Interviewer: The target is acireductone dioxygenase, from Amniota: MQRLDPDKYENDPELEKIRKERNYNWMDIITVSREELPDYEEKLKSFYEEHLHLDEEVRYVLEGSGYFEVRDDKDRWIRILVEKGDLITLPAGSYHRFTLDEQNYIKAMRLFTGQPTWEAHFRPAENLEIRKQYLEFLVQSA

The starting antibody Fv, numbered sequentially along each chain, is: VH: QITLKESGPTLVKPTQTLTLTCTFSGFSLSKDDMQISWIRQPPGKALEWLALINNLDNTANNPSLKSRLTVTKDTSKNQVVLTMTNMDPVDTATYYCARKNQWGGFAYWGQGTLVTVSS VL: DIQMTQSPSSLSTSVGDRVTITCRASQGISKNLAWYQQKPGKAPKLLIYEASKLQSGVASRFSGSGSGTDFTFTISSLQPEDVATYFCQQPLQQFSTFGQGTKLEIK

The predicted pose of the binder on its target:
Amino acid sequence: MQRLDPDKYENDPELEKIRKERNYNWMDIITVSREELPDYEEKLKSFYEEHLHLDEEVRYVLEGSGYFEVRDDKDRWIRILVEKGDLITLPAGSYHRFTLDEQNYIKAMRLFTGQPTWEAHFRPAENLEIRKQYLEFLVQSA
Amino acid sequence: QITLKESGPTLVKPTQTLTLTCTFSGFSLSKDDMQISWIRQPPGKALEWLALINNLDNTANNPSLKSRLTVTKDTSKNQVVLTMTNMDPVDTATYYCARKNQWGGFAYWGQGTLVTVSS
Amino acid sequence: DIQMTQSPSSLSTSVGDRVTITCRASQGISKNLAWYQQKPGKAPKLLIYEASKLQSGVASRFSGSGSGTDFTFTISSLQPEDVATYFCQQPLQQFSTFGQGTKLEIK
């Protein structure tokens, strides 16, 4: 997890350096709040259901805060606070979930390599090639 | 209130370059997490998505027309501009600009402008 | 590239009838599907987003269902003002694609 100055997001040399190094060539902004997100309650529930993606998940918090939860090497939940200025990357094939804190608000830039896919694969998803690749990566890194 | 309006030539000769402008009000493409798309519809035919630009200057073009399309924006004028090169009679269509919300629907459309490509 | 296929291409039915239109995606799109109504000479009007959610100001006789690749649009009781072309769209952030449309007429 890396920190940037979110007030510079429109013209930030440090962000541009990360984008070029990682080839993040597509970005958008999502706002999770009762006012901005249609079907807010349903979507929050969906975000907190354990899942993985075929691509890495990259989020840069511009405003607000929340929690990402990931699994450790013993399949236990680890809670990660993300707040204004944090840039977090979750590997493709890693199980995770997201919830808001008591502020009930987060605004984040999403960063992608190429065309994003929207599909969440809810656990269990062990038959996916990306899941197998992620598990092999963990063994090699241990 | 959110509005979009297309402007530009209504008659273009084959091989010429078409330039269309989408002028909008009621939101800012530089501050809001929105995107504007260009979509066309030949007379009596289906809608065809052409291109988009978002508030972070990302663009995407329909792969079948990719090299012919350029989308730019001028945030100070609340405008998005489509340039389409090498026009052909098959490109005769009504051209729309539309705003996509973050949840994925095009809730706001311009009224459209008919562009005829003819000798 | 995700192709959207609608069925039927045209439909003629009576006022008060239940109308059903289907849309199939060539790949899974979860619930990322929208339905539009277009009357002659007019821009499209968004009716349904996220497969089943009714856009504000849209009549409750319109509904949608489905997820993944198979989606259904329904008019519970057809009204004269519902004569239009209806089409589905996957509105993913890049490469948005539209179905070919279903022309709805009254007998």

Designer: Every structure and effect here comes from a computed prediction of the interface, with nothing measured.

Interviewer: With H: and L: marking the antibody's heavy and light chains, and target residues unprefixed, in which direction does H:S30Y + L:K53N push binding?

Designer: Sharply downward, in the prediction. L:K53, in CDR-L2, forms salt bridges with D39 and E42, which neutral asparagine cannot make. H:S30, in CDR-H1, only grazes Y9 and E10. Losing the charge is a plausible cause, but this candidate has no reliable structure.

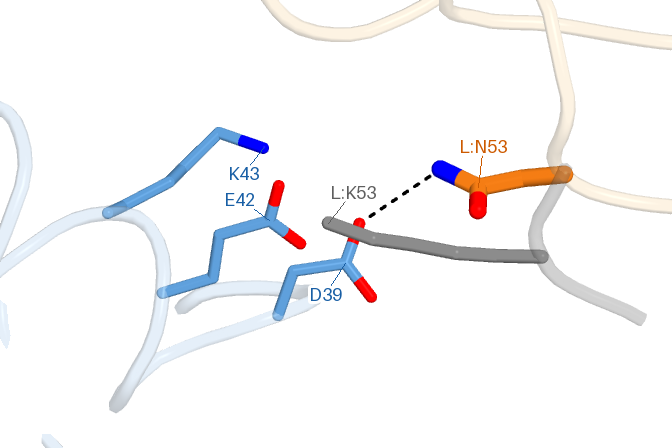
L:K53N beside D39, E42 and K43, with the old side chain gray, the new one orange and target residues blue. In every panel, a dashed line is a polar contact in that particular model; some don't hold up in repeat predictions, and the text doesn't count them.

Interviewer: Is complex formation favoured or disfavoured by H:S30E + L:Y49L?

Designer: Predicted to be disfavoured. The framework residue L:Y49 rests against P38, and leucine may replace its ring poorly. H:S30E also puts an acid near E10. Both explanations are guesses, since the new placement is uncertain.

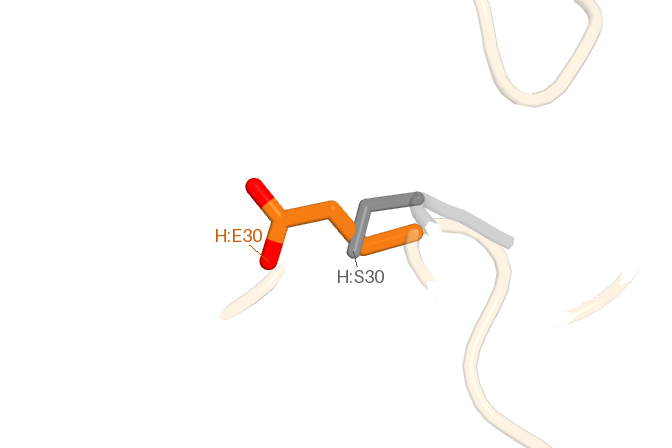
H:S30E, with no target residue close enough to be drawn.

Interviewer: Briefly, what is the expected effect of L:N32Y + L:Q94L?

Designer: It is expected to enhance binding, and this becomes the working design. In CDR-L3, L:Q94 lies against W26, Q115 and P116 and hydrogen-bonds to the G114 backbone. Leucine keeps only W26 and P116, whose nonpolar rings may suit it better. In CDR-L1, L:N32 brushes W118, while the tyrosine finds no stable partner. Other contacts disappear, including L:Q93's hydrogen bond to D28, so the contacts alone don't explain the gain.

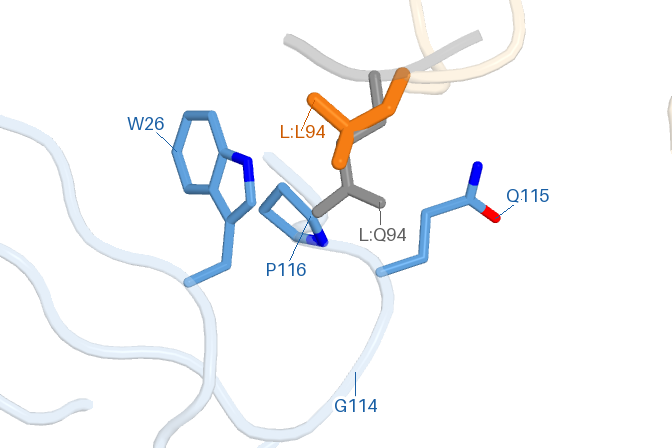
L:Q94L with W26, G114, Q115 and P116.

Interviewer: True or false: compared with the working design, H:D32Y + L:E50Q changes binding very little.

Designer: False; predicted binding deteriorates greatly. H:D32 sits near E36 and L:E50 near D39, so removing these acids might seem to relieve repulsion. Yet no dependable complex emerges. Tyrosine may be too bulky for this part of CDR-H1.

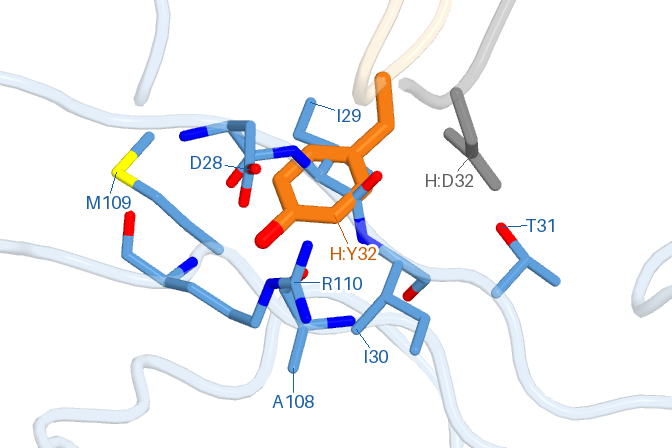
H:D32Y laid onto the earlier design's pose, near I29, I30, T31 and R110.

Interviewer: Is the H:N58D + L:L92Y candidate predicted to be the better binder?

Designer: No, predicted comparable, so neither swap is kept. In CDR-H2, H:N58 touches W26 and M27 and hydrogen-bonds to the M27 backbone. Aspartate retains that bond and W26, adding a salt bridge with R19. L:L92 skims W118, whereas tyrosine skims P116 and E119. The new salt bridge brings no evident net gain in this pairing.

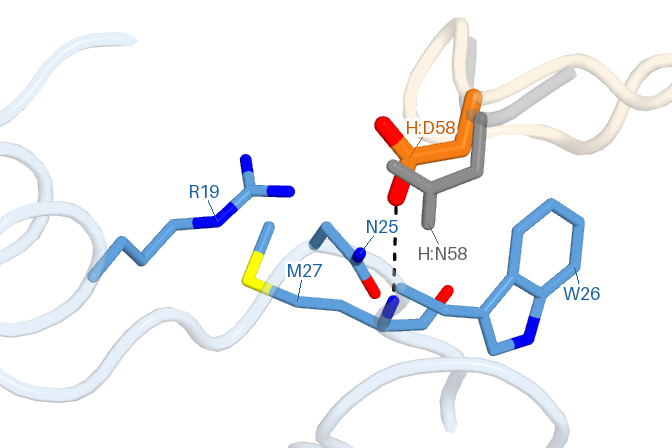
H:N58D with R19, N25, W26 and M27.

Interviewer: Is H:D32S + H:D33F + L:Y32F harmful or helpful?

Designer: Very harmful, the prediction suggests. H:D32 and H:D33 lie near the acids E36 and D28 respectively, and L:Y32 has no lasting contact, so little of obvious value is removed. Phenylalanine at H:33 might crowd the interface, but there is no trustworthy structure to check.

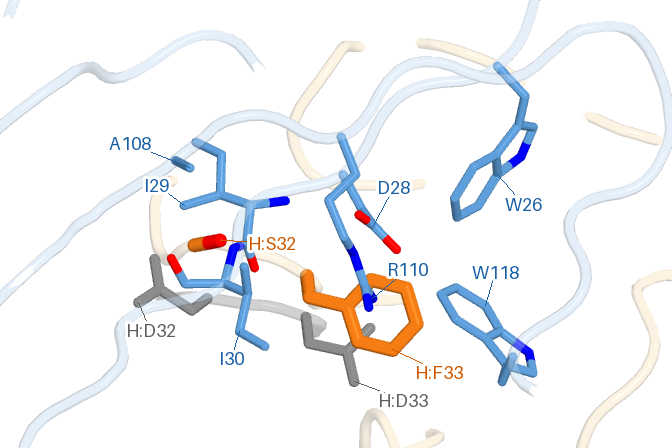
H:D33F + H:D32S laid onto the earlier design's pose, near D28, I29, I30 and R110.

Interviewer: Which way does H:N54M + H:N58Y move binding?

Designer: Far downward, as modelled. Both asparagines hydrogen-bond to the backbone of M27, in a target strand. Short polar side chains suit exposed backbone, and these larger replacements probably cannot reproduce the fit. Their own contacts are unresolved.

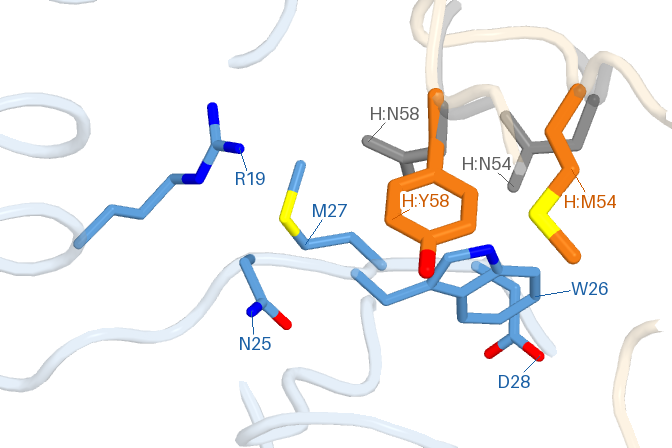
H:N54M + H:N58Y laid onto the earlier design's pose, near R19, W26 and M27.

Interviewer: Does H:S28D + H:D33N + L:L92Y favour or disfavour the complex?

Designer: It is predicted to favour it, and all three swaps join the working design. H:D33N removes a negative charge near the target's D28, and the similarly sized amide settles against I29. L:L92Y trades a faint touch on W118 for a hydrogen bond to E119. H:28 has no consistent contact before or after. Less repulsion and the new bond are plausible contributors, though neither is isolated.

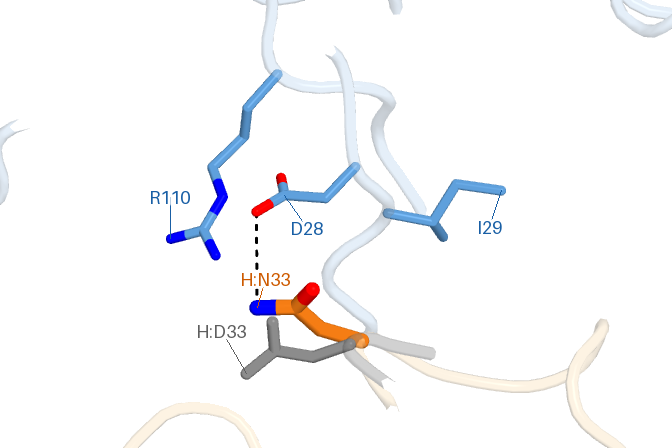
H:D33N with D28, I29 and R110.

Interviewer: In short, what should H:N58I + H:W103D do to binding?

Designer: It is expected to diminish it severely. H:W103, in CDR-H3, lies against I30, L37 and K43, offering a broad nonpolar surface that aspartate lacks. Isoleucine cannot supply H:N58's side-chain hydrogen bond to M27. Either loss could matter, and the candidate cannot be placed with confidence.

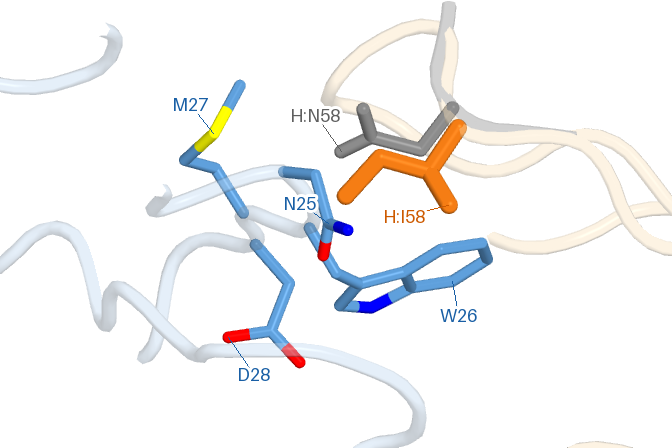
H:N58I laid onto the earlier design's pose, near N25, W26, M27 and D28.

Interviewer: True or false: H:N58R + H:T59V + L:Y49D leaves binding about where it is.

Designer: False; computed binding deteriorates badly. Arginine still touches W26 and M27, but loses the backbone hydrogen bond and brings positive charge near R19, probably causing repulsion. H:59 grazes W26 either way, and L:Y49D gives up a marginal contact with D39.

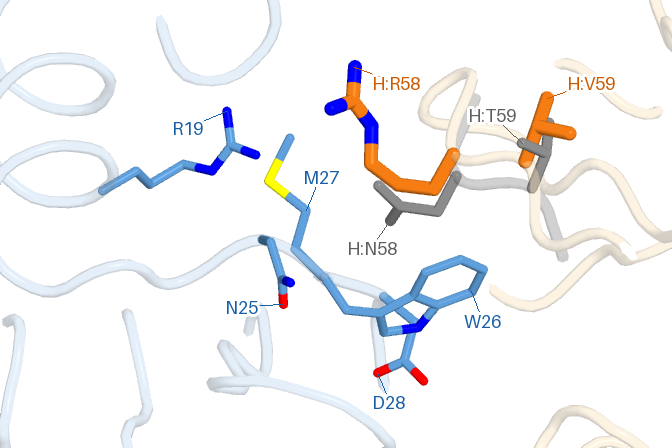
H:N58R + H:T59V with R19, W26 and M27.

Interviewer: Is H:D32G + H:N58D predicted to give the better binder?

Designer: Yes, predicted far better, and both swaps are carried forward. Glycine removes the acid near E36 and only brushes I29 and K107. H:D58 gives up M27, keeps W26 and forms a salt bridge with R19. Nearby, H:N54 and H:N55 now nestle against M27, while H:L56 leaves D28 and I29. Since H:N58D gives no net gain in its earlier pairing, glycine or the combination may be what matters, though the working design has also changed.

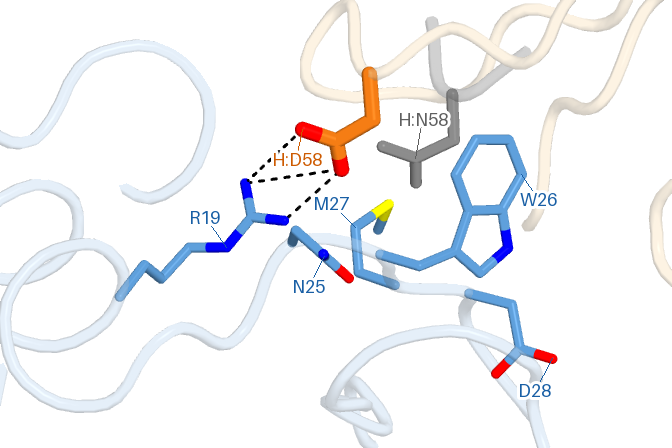
H:N58D with R19, N25, W26, M27 and D28.

Interviewer: Does H:K31R + L:K53S hurt or help?

Designer: It hurts considerably, by the prediction. The antibody shifts, and neither new residue holds a target contact. H:K31's backbone hydrogen bond to K107 is gone, as are L:K53's salt bridges with D39 and E42. That again suggests the light-chain lysine is an anchor.

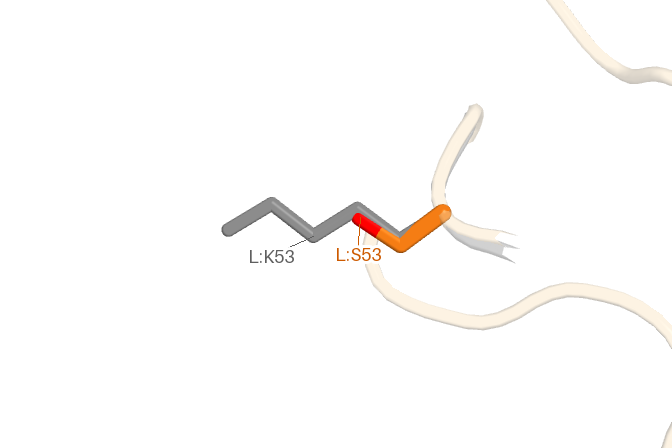
L:K53S, with the old binder laid onto the new pose and no target residue close enough to be drawn.

Interviewer: In which direction does H:S30T + H:K31R take binding?

Designer: Steeply downward, as computed. The backbones of H:S30 and H:K31 hydrogen-bond to Y9 and K107 respectively, and both bonds vanish as the antibody repositions. Threonine just reaches K107, and arginine gains a salt bridge with E36, but H:N54 and H:N55 lose their packing against M27. Even conservative swaps seem able to unsettle this loop.

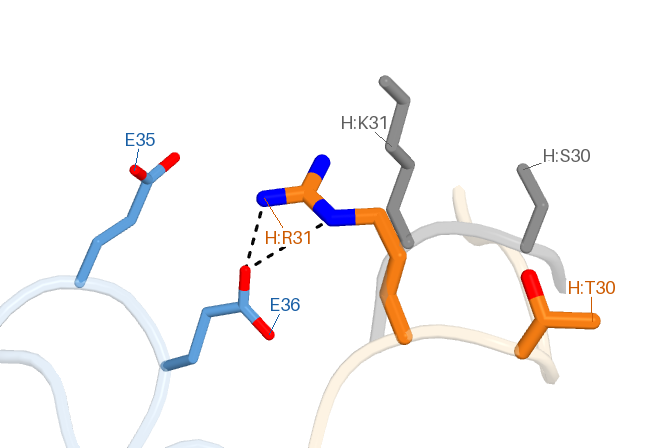
H:K31R + H:S30T near E35 and E36, with the old binder laid onto the new pose.

Interviewer: Is association favoured or disfavoured by H:L56W + H:D58Q?

Designer: Strongly disfavoured in the prediction, with no credible placement. H:L56 fits among Y9, E10, R19, M27 and M109, where tryptophan may be too large. Uncharged glutamine also cannot keep H:D58's salt bridge with R19.

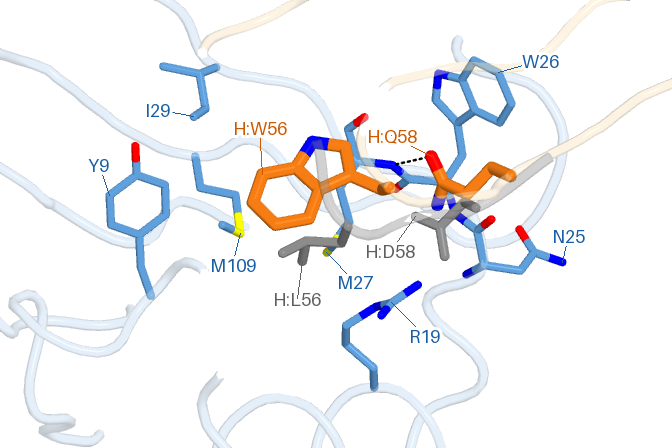
H:L56W + H:D58Q with Y9, R19, W26, M27 and M109.

Interviewer: What effect is expected from H:D58L + L:K53H?

Designer: It is expected to diminish binding greatly. H:D58 pairs with R19, and L:K53 with D39 and E42. Leucine is uncharged and histidine mostly so, which probably sacrifices salt bridges at both sites, although the new arrangement is uncertain.

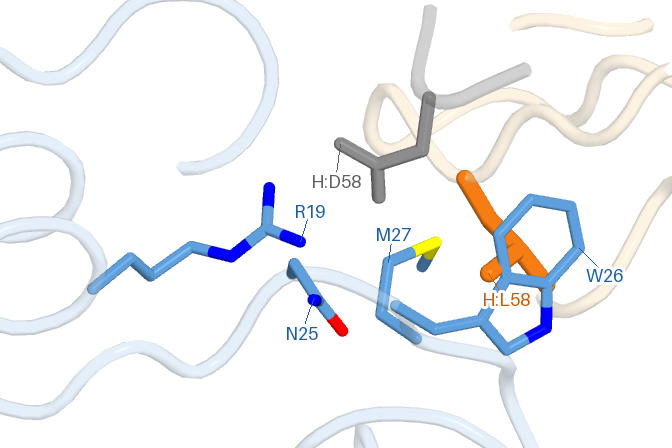
H:D58L laid onto the earlier design's pose, near R19, N25, W26 and M27.

Interviewer: True or false: H:N33D + H:G104N + L:F95L makes little difference to binding.

Designer: False; modelled binding deteriorates sharply. H:N33 rests on I29 and hydrogen-bonds to its backbone, whereas aspartate only skims I29, I30 and R110. H:G104 has no regular partner and its replacement grazes P38, while L:95 brushes Q115 either way. Losing the amide fits the earlier gain with H:D33N, but the other swaps may contribute.

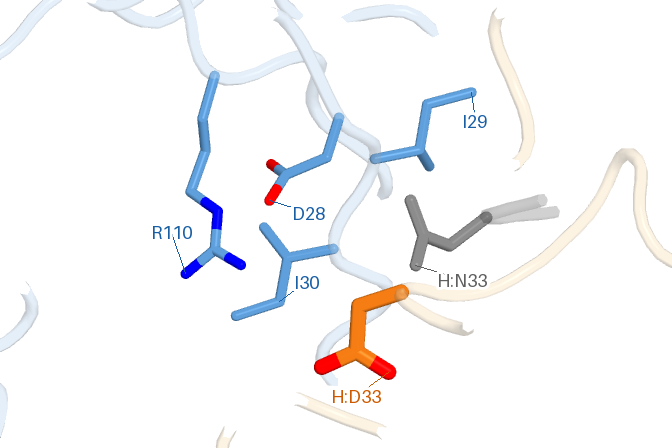
H:N33D with D28, I29, I30 and R110.

Interviewer: Which design comes out best overall?

Designer: The one carrying H:S28D + H:D32G + H:D33N + H:N58D + L:N32Y + L:L92Y + L:Q94L. It is predicted to bind far better than the start, with a confidently modelled interface. Its sequence is: VH: QITLKESGPTLVKPTQTLTLTCTFSGFDLSKGNMQISWIRQPPGKALEWLALINNLDDTANNPSLKSRLTVTKDTSKNQVVLTMTNMDPVDTATYYCARKNQWGGFAYWGQGTLVTVSS VL: DIQMTQSPSSLSTSVGDRVTITCRASQGISKYLAWYQQKPGKAPKLLIYEASKLQSGVASRFSGSGSGTDFTFTISSLQPEDVATYFCQQPYQLFSTFGQGTKLEIK

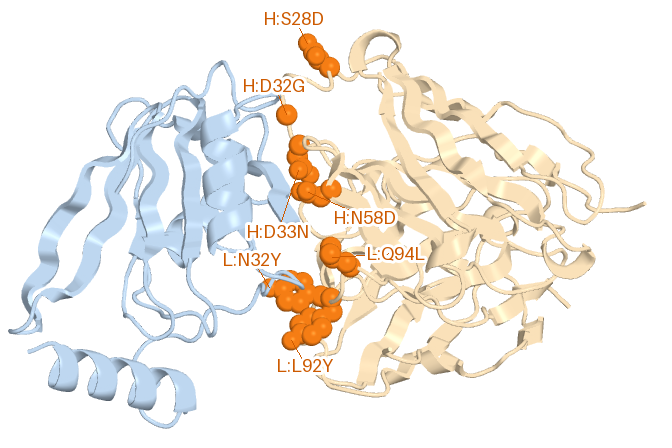
The whole final complex, with the target pale blue, the binder pale orange and side chains that differ from the start as orange spheres.

Interviewer: What does this target want from a binder?

Designer: The predictions favour a close fit along the strand from W26 to I30. Small amides at H:33 and H:54 bond to its backbone, leucines at H:52, H:56 and L:94 cover W26 and M27, and glycine at H:32 avoids both bulk and charge. Aromatic residues add packing, with H:W103 against L37 and K43, and L:Y32 against W118. Complementary charges complete the interface: aspartate at H:58 for R19, and lysine at L:53 for D39 and E42.

They argue against an acid at H:33, large aromatics at H:32, H:33 or H:56, and bulky or positive residues at H:58. They also discourage replacing L:K53 or H:W103, or disturbing H:S30 and H:K31. Every candidate combines swaps, so each preference for a single position remains an inference.